# Side-chain recognition on a helical face of FliJ

The binder covered a helical surface of the flagellar protein FliJ from Rhodospirillales, where aliphatic and aromatic side chains lay among charged ones. It was a 64-residue minibinder that met this surface with two helices.

Target sequence: MSSGLHTLIRLHKWRLDEKRRALAELQALADKLAQDTARLEREILAEQEIARSSPEASFGYGNFAKQAIERRKRLAQSVAQVEHQIAEATEEMAEAFQELKRYELAQEGRDRREDAKRKTRENAALDEVALSGFTRRREH

Starting binder: GLSPESLERAFDRVIAEYSSAFRAFRRSRKGGRRSRDLKKEAEEFLDFMFDLTDLLLGFLDKEA

Structure prediction before any mutation:
Amino acid sequence: MSSGLHTLIRLHKWRLDEKRRALAELQALADKLAQDTARLEREILAEQEIARSSPEASFGYGNFAKQAIERRKRLAQSVAQVEHQIAEATEEMAEAFQELKRYELAQEGRDRREDAKRKTRENAALDEVALSGFTRRREH
Amino acid sequence: GLSPESLERAFDRVIAEYSSAFRAFRRSRKGGRRSRDLKKEAEEFLDFMFDLTDLLLGFLDKEA
């Protein structure tokens, strides 16, 4: 009974850690996508500046911009997908945390009852020793 | 109204207009009035491409 709850607590701790790691991976991916988006935006501004200053370079701007806008669109789609996955992973982690807490509280309640029983027996045994010692002294 | 798809089609048309104006400029006799007008036209289409780029990026920022 006691070892079963300890095993379930270990299992649910492992499950919670699995969910925590999955969420961390998604958060890292979101950060990478944000960095990629910022880099693309800087790249577009740099190309516009080049196109303003060089007639030969300006000839290619249209094709560059079409590709850059398509890349930005794909990044936006990826960000939306990852944000949805983060929301789901956050819910799953919260559920795993609540489940772990149910088992931990159950074990704590059992531990308090067993401590109370042990202290009751200890007090009775100490009372018995005190009475036995008093009786021996008086007989003497 | 104004949708990302319609802006993309407008962008394709402006690219074509820029290419046409630029080719005409390159073929024109340098220093003449026609050459200056063609250069100005190409520059105006380039600026229009920048404005359309900004609008399209703005739509994508709102969708994020």

All structures and effects described here were computed, not measured. Each step introduced substitutions into the best design so far and was judged against it.

At one end of the site, binder Tyr18 and Phe22 lay against the patch formed by FliJ Pro55, Ser58 and Phe59. In the middle, binder Leu46, Met49, Phe50 and Thr53 surrounded FliJ Tyr61. At the other end, binder Phe11 and Leu56 covered FliJ Ile69, while binder Glu8, Asp12 and Asp61 paired with FliJ Lys73, Lys66 and Arg72, respectively.

## Step 1: p.Ile15Met/p.Leu46Met/p.Phe50Tyr/p.Leu60Thr

These substitutions were predicted to destabilize the complex severely. Binder Ile15 had rested on FliJ Gly62 and Lys66, Leu46 and Phe50 on the region around FliJ Tyr61, and Leu60 on FliJ Arg72 and Lys73. The variant could not be placed reliably, so its contacts were unknown and no single substitution could be blamed.

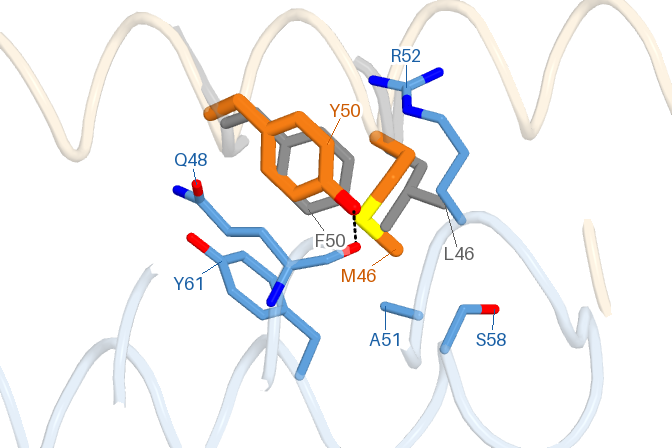
Binder p.Phe50Tyr and p.Leu46Met near FliJ Gln48, Ala51, Arg52, Ser58 and Tyr61, with old side chains gray, new ones orange and target residues blue. Throughout, dashed lines are the polar contacts of just the one model drawn; the text follows the consensus of the predictions, so the two can differ.

## Step 2: p.Phe22Arg/p.Asp61Thr

Predicted stability remained about the same, and the pair was not kept. Binder Arg22 still lay against FliJ Phe59 but left Pro55, which binder Leu38 and Ala42 now touched. Binder Thr61 gave up the salt bridge to FliJ Arg72 but also removed a negative charge near FliJ Glu41. Gains and losses may have cancelled.

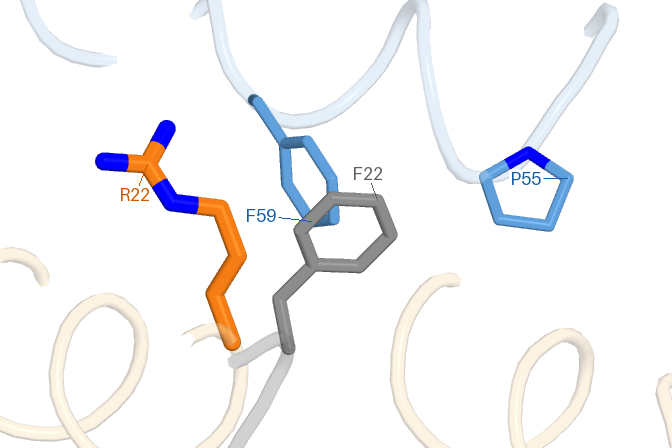
Binder p.Phe22Arg beside FliJ Pro55 and Phe59.

## Step 3: p.Phe50Ile

This substitution had no appreciable predicted effect and was set aside. The smaller binder Ile50 retained FliJ Gln48 and Tyr61 but no longer reached Ala51 or Arg52. Binder Tyr18 lost its hold on FliJ Ser58, while binder Lys39 and Ala42 settled against FliJ Pro55. An aromatic ring thus seemed dispensable at position 50.

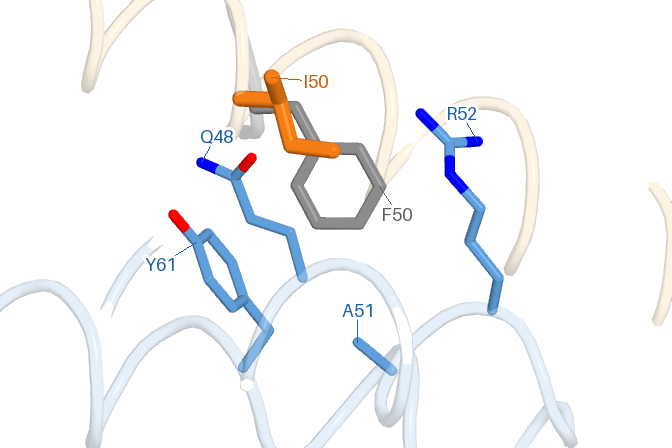
Binder p.Phe50Ile among FliJ Gln48, Ala51, Arg52 and Tyr61.

## Step 4: p.Asp47Lys/p.Leu60Phe

The modelled complex was about as stable as before, so the starting design stayed. Binder Asp47 had only grazed FliJ Arg52, and Lys47 found no lasting partner. Binder Phe60 lay along FliJ Arg72 and Lys73 as leucine had, suggesting that their long aliphatic stems accepted different hydrophobic shapes.

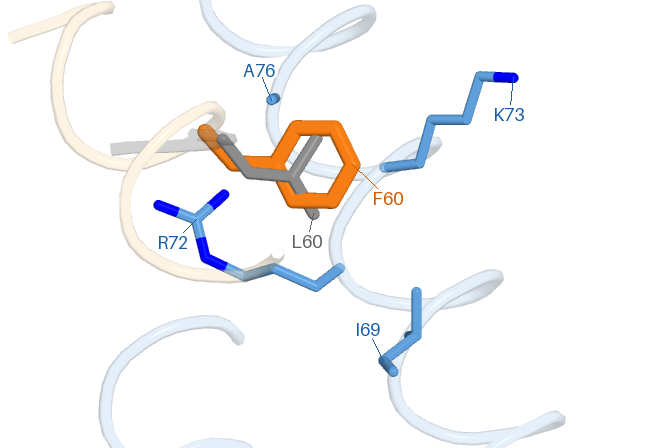
Binder p.Leu60Phe near FliJ Ile69, Arg72, Lys73 and Ala76.

## Step 5: p.Pro4Leu/p.Met49Gln

Together these substitutions were predicted to stabilize the complex, and both were carried forward. Binder Gln49 preserved methionine's packing against FliJ Tyr61, and its amide added a hydrogen bond to the backbone of FliJ Gly62. Binder Leu4 brushed FliJ Lys73, whereas proline had made no persistent contact. Either change could have supplied the gain.

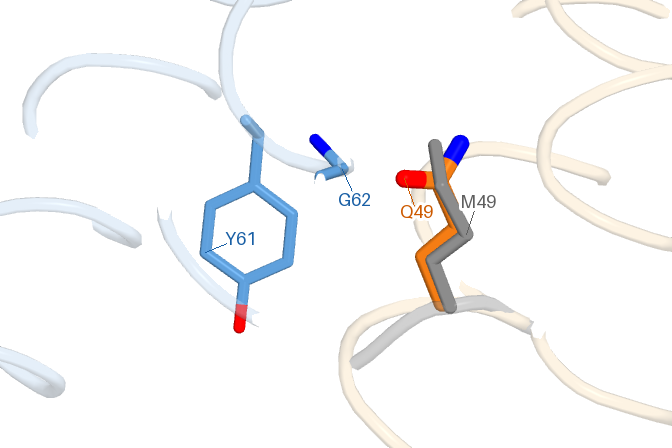
Binder p.Met49Gln beside FliJ Tyr61 and Gly62.

## Step 6: p.Leu4Phe/p.Leu46Ala/p.Gln49Arg/p.Asp54Glu

A large destabilization was predicted, and the set was discarded. Binder Phe4 reached FliJ Ile69 and Lys73, and binder Arg49 exchanged the bond to FliJ Gly62 for bonds to Ser58. However, binder Ala46 and Glu54 made no lasting contact, and the salt bridge from binder Glu8 to FliJ Lys73 disappeared. Losing that bridge and the leucine's packing on FliJ Ser58 may have outweighed the additions.

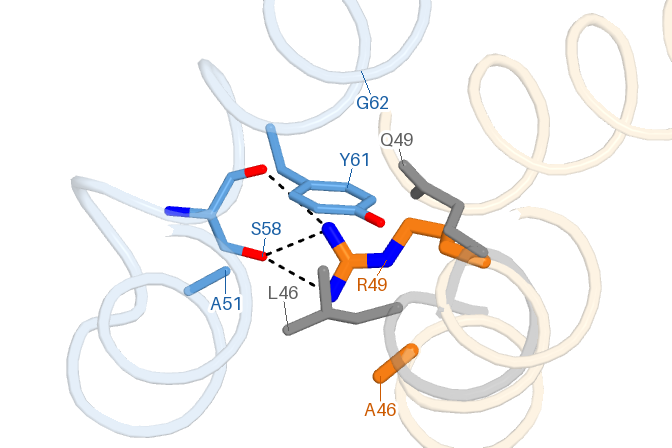
Binder p.Gln49Arg and p.Leu46Ala near FliJ Ala51, Ser58, Tyr61 and Gly62.

## Step 7: p.Ile15Gln/p.Gln49His/p.Leu56Tyr/p.Asp61Gln

This combination, too, was predicted to be strongly destabilizing and was dropped. No dependable bound arrangement emerged. The original binder residues had contacted FliJ Gly62, Lys66, Tyr61, Ile69 and Arg72. Placing polar groups at the hydrophobic binder positions 15 and 56 was a plausible cost, although neither change was tested alone.

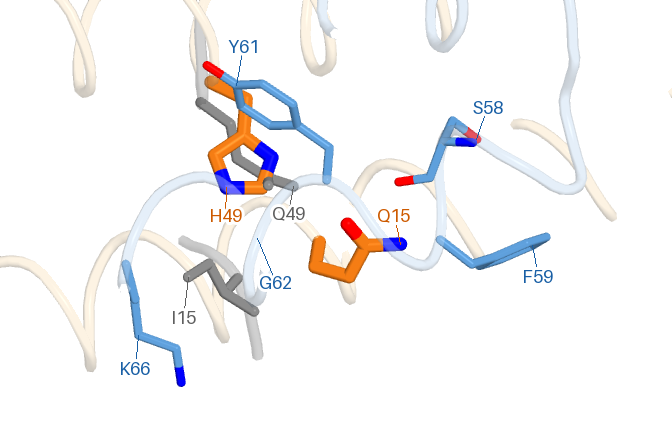
Binder p.Ile15Gln and p.Gln49His near FliJ Ser58, Phe59, Tyr61, Gly62 and Lys66.

## Step 8: p.Arg23Phe

The substitution left predicted stability essentially unchanged and was not adopted. Binder Phe23 packed against FliJ Phe59, which arginine had scarcely reached. Binder Tyr18 and Phe22 already contacted that ring, so further cover perhaps had little to offer.

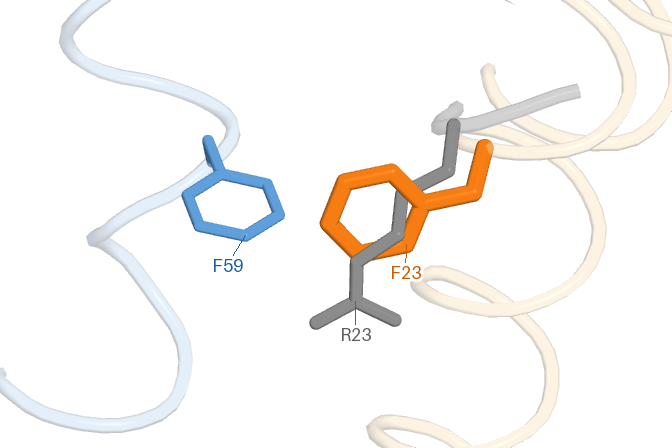
Binder p.Arg23Phe beside FliJ Phe59.

## Step 9: p.Leu46Ile/p.Leu60Ile

These exchanges were predicted to be neutral, and the best design so far stood. Binder Ile46 kept FliJ Ser58 and also touched Tyr61, while binder Ile60 stayed on FliJ Arg72 and Lys73. Both positions apparently tolerated different branching when size and hydrophobicity were conserved.

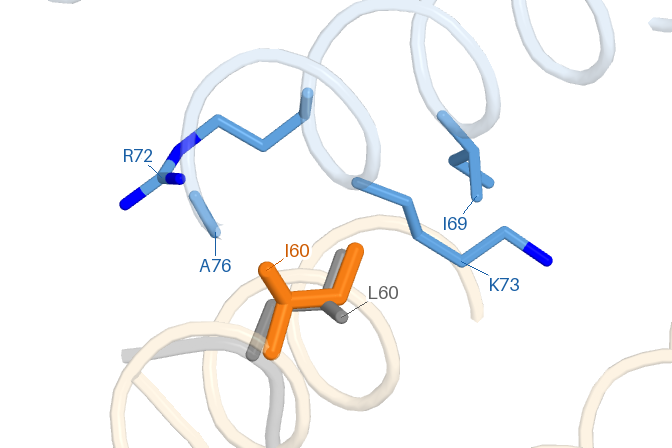
Binder p.Leu60Ile near FliJ Ile69, Arg72, Lys73 and Ala76.

## Step 10: p.Leu46Asn/p.Phe50Leu

The pair was predicted to destabilize the complex and was rejected. Binder Asn46 replaced nonpolar packing with hydrogen bonds to FliJ Ser58 and the Ala51 backbone. Binder Leu50 kept the ring's partners except FliJ Ala51, and binder Gln49 lost its bond to FliJ Gly62. Since position 50 had tolerated isoleucine, asparagine was the likelier cause: its bonds may not have repaid the cost of removing water from an amide.

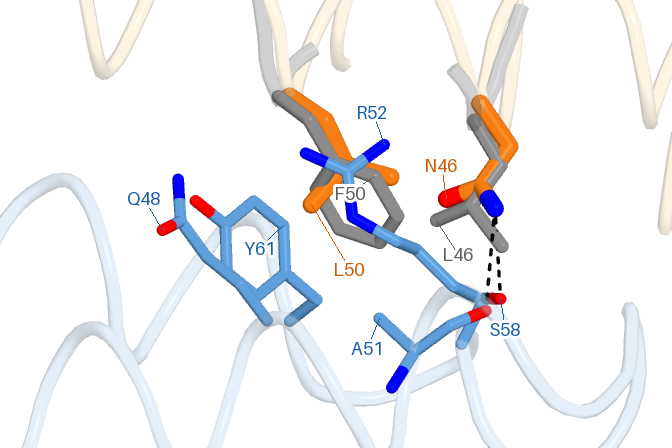
Binder p.Phe50Leu and p.Leu46Asn among FliJ Gln48, Ala51, Arg52, Ser58 and Tyr61.

## Step 11: p.Glu8Arg

Reversing this charge was predicted to destabilize the complex, so glutamate remained. Binder Glu8 had formed a salt bridge with FliJ Lys73 while lying near the like-charged Glu70. Binder Arg8 did the opposite, pairing with FliJ Glu70 and approaching Lys73. The bridges were evidently not interchangeable, perhaps because neighboring FliJ Lys66 and Arg72 made the region positive overall.

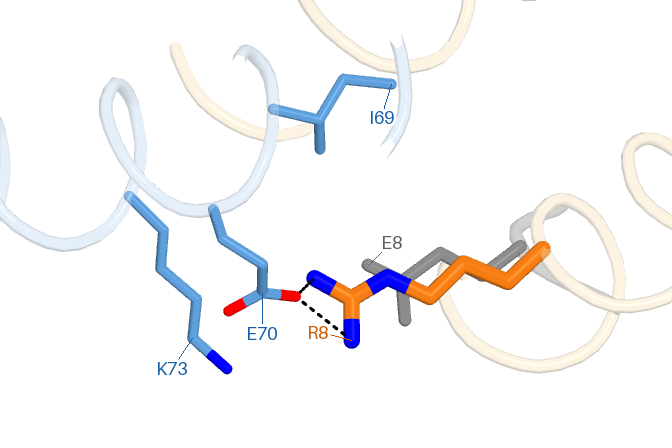
Binder p.Glu8Arg near FliJ Ile69, Glu70 and Lys73.

## Step 12: p.Gln49Ile/p.Phe50Tyr

Predicted stability fell sharply, and neither substitution was retained. Both binder positions had contacted FliJ Tyr61, but the variant yielded no trustworthy placement from which to read new contacts. Binder Tyr50 had also featured in step 1, hinting that its hydroxyl was poorly accommodated, though the loss of binder Gln49 could also have been responsible.

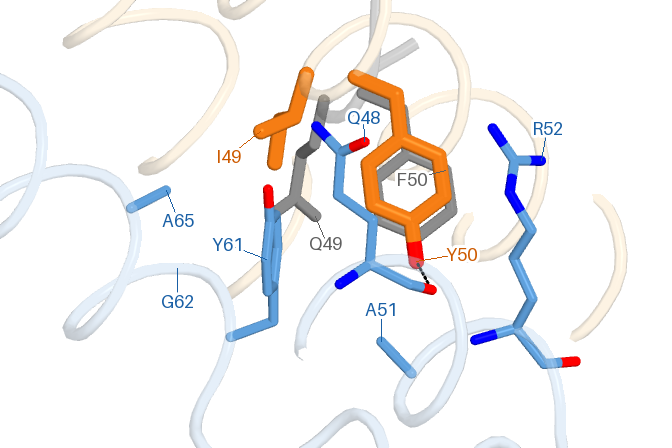
Binder p.Phe50Tyr and p.Gln49Ile near FliJ Gln48, Ala51, Arg52, Tyr61, Gly62 and Ala65.

## Step 13: p.Leu4Asp/p.Tyr18Thr

The calculations indicated a destabilized complex, and the pair was abandoned. Binder Tyr18 had packed against and hydrogen-bonded to FliJ Ser58 and Phe59, whereas the short Thr18 held neither. Binder Asp4 lost leucine's light touch on FliJ Lys73 despite its complementary charge. The loss of reach at position 18 probably mattered more, and new packing by binder Phe22 and Arg26 did not make up the difference.

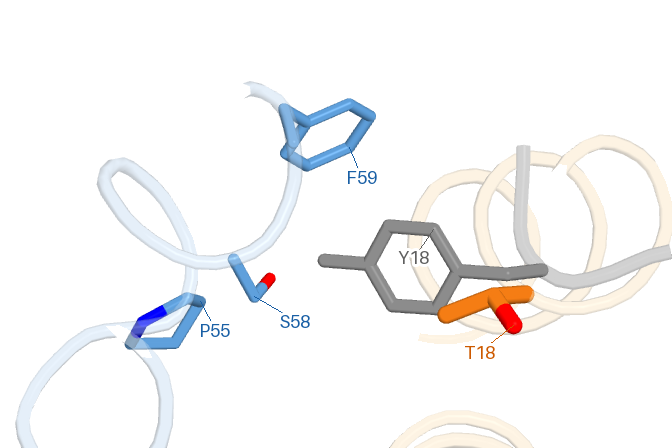
Binder p.Tyr18Thr near FliJ Pro55, Ser58 and Phe59.

## Step 14: p.Ala42Leu

This substitution was predicted to stabilize the complex and joined the best design so far. Binder Leu42 reached FliJ Pro55, which alanine had not steadily touched. Binder Phe25 also met that proline, binder Phe22 gained FliJ Glu56, and binder Tyr18 moved its backbone-directed hydrogen bond from FliJ Phe59 to Pro55. Fuller enclosure of the nonpolar proline ring probably explained the gain, which came even though binder Gln49 lost its bond to FliJ Gly62.

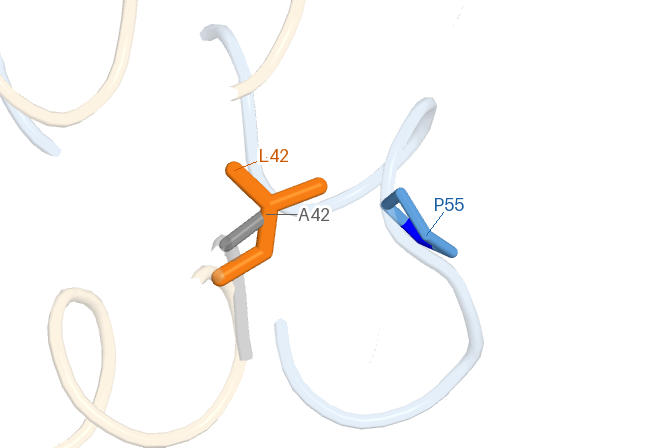
Binder p.Ala42Leu beside FliJ Pro55.

## Step 15: p.Tyr18His/p.Phe22Tyr/p.Leu56Ile/p.Leu60Ile

Stabilization was predicted for this set, and all four substitutions were kept. Binder His18 preserved the packing and hydrogen bond at FliJ Ser58 but released Phe59 and the Pro55 backbone. Binder Tyr22 still covered FliJ Pro55, Glu56 and Phe59, and the isoleucines kept the leucines' partners, FliJ Ile69, Arg72 and Lys73. Binder Leu42 and Leu57 lost FliJ Pro55 and Ile44, respectively. The contacts did not explain the improvement.

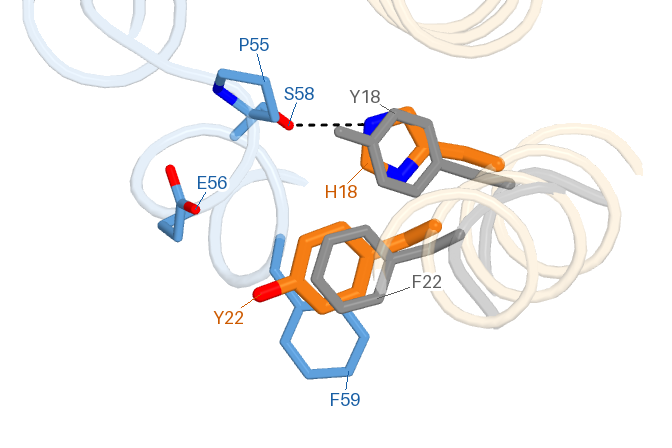
Binder p.Phe22Tyr and p.Tyr18His near FliJ Pro55, Glu56, Ser58 and Phe59.

## Step 16: p.Leu46Tyr

On its own, this substitution was predicted to destabilize the complex greatly, and leucine stayed. Binder Leu46 had fitted among FliJ Ala51, Arg52, Ser58 and Tyr61, but Tyr46 retained only Arg52 and Ser58. The long, rigid phenol was probably ill suited to a space that had accepted compact aliphatic side chains.

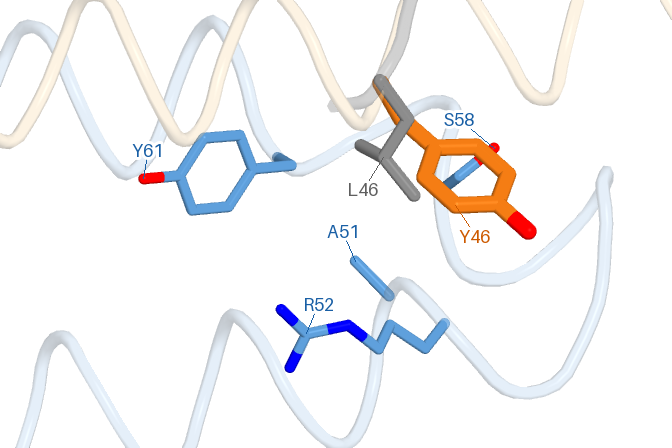
Binder p.Leu46Tyr among FliJ Ala51, Arg52, Ser58 and Tyr61.

## Step 17: p.Arg9Ala/p.Asp47Gln

Little changed in predicted stability, and the pair was not taken up. Binder position 9 stayed clear of the target with either side chain, and binder Gln47 merely skimmed FliJ Arg52. Both positions appeared peripheral to recognition.

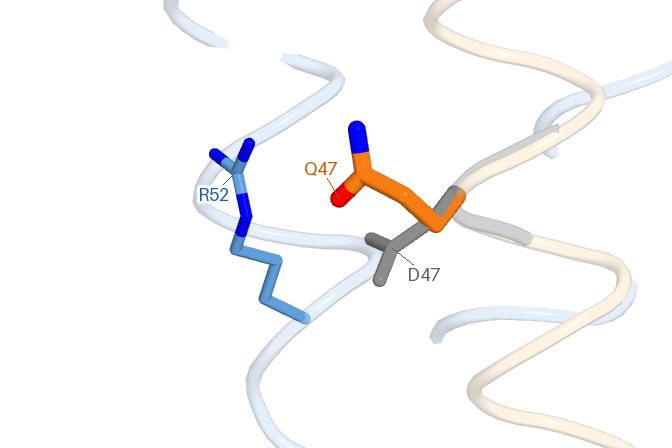
Binder p.Asp47Gln beside FliJ Arg52.

## Step 18: p.Leu2Pro/p.Ser35Ala/p.Glu43Ala/p.Gly58Ile

The complex was predicted to be neither more nor less stable, so these substitutions were left out. Binder position 2 lay in a loop and the others in the second helix, and none held the target before or after. Elsewhere, binder Leu57 regained FliJ Ile44 while binder Leu4 slipped off FliJ Lys73.

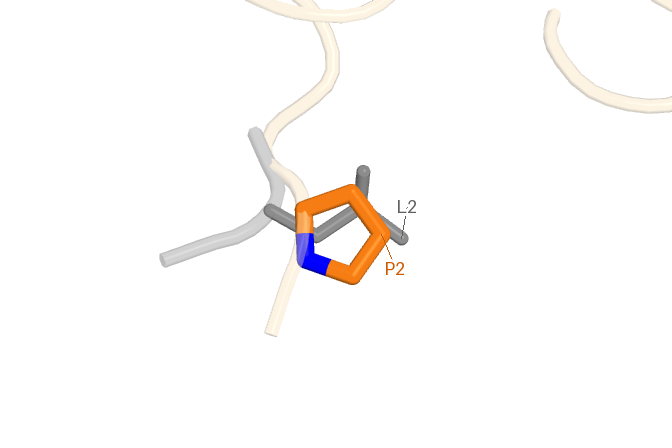
Binder p.Leu2Pro, with no target residue close enough to be drawn.

## The resulting design and the preferences of FliJ

The best design overall came from step 15 and carried p.Pro4Leu/p.Tyr18His/p.Phe22Tyr/p.Ala42Leu/p.Met49Gln/p.Leu56Ile/p.Leu60Ile. Its complex was modelled with confidence and predicted to be far more stable than the starting one.

Final binder: GLSLESLERAFDRVIAEHSSAYRAFRRSRKGGRRSRDLKKELEEFLDFQFDLTDLILGFIDKEA

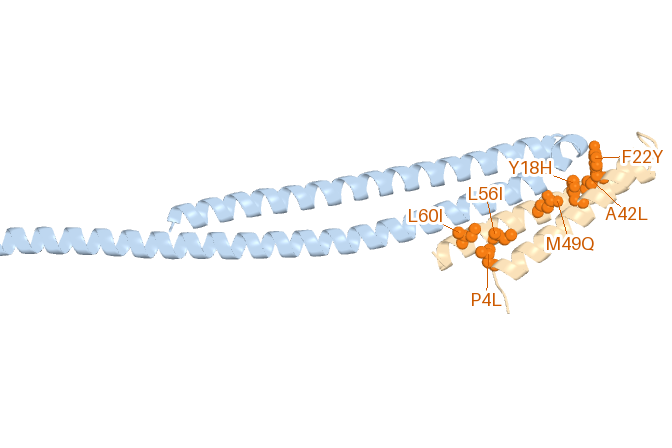
The whole final complex, with FliJ pale blue, the binder pale orange and side chains that differ from the start shown as orange spheres.

Around FliJ Tyr61, the predictions favored leucine or isoleucine at binder position 46 and a nonpolar residue such as phenylalanine at 50, accompanied by Gln49 and the hydrogen-bonding Thr53. Near FliJ Pro55, Ser58 and Phe59, they favored leucine over alanine at binder position 42, a polar ring able to reach the serine at 18, and an aromatic residue at 22, although arginine was tolerated there.

Toward FliJ Ile69 and the stems of its basic neighbors, the favored design had hydrophobic residues at binder positions 4, 11, 15, 56, 57 and 60. Binder Glu8, Asp12 and Asp61 met the positive charges, with direct support only for Glu8.

The clearest things to avoid were tyrosine at binder position 46 and arginine at 8. Alanine or asparagine at 46, tyrosine at 50 and threonine at 18 were also suspect, but only from combined substitutions. Overall, the predictions favored close-fitting nonpolar packing and acidic partners for the target's basic residues, while extra hydrogen bonds or peripheral contacts did not reliably help.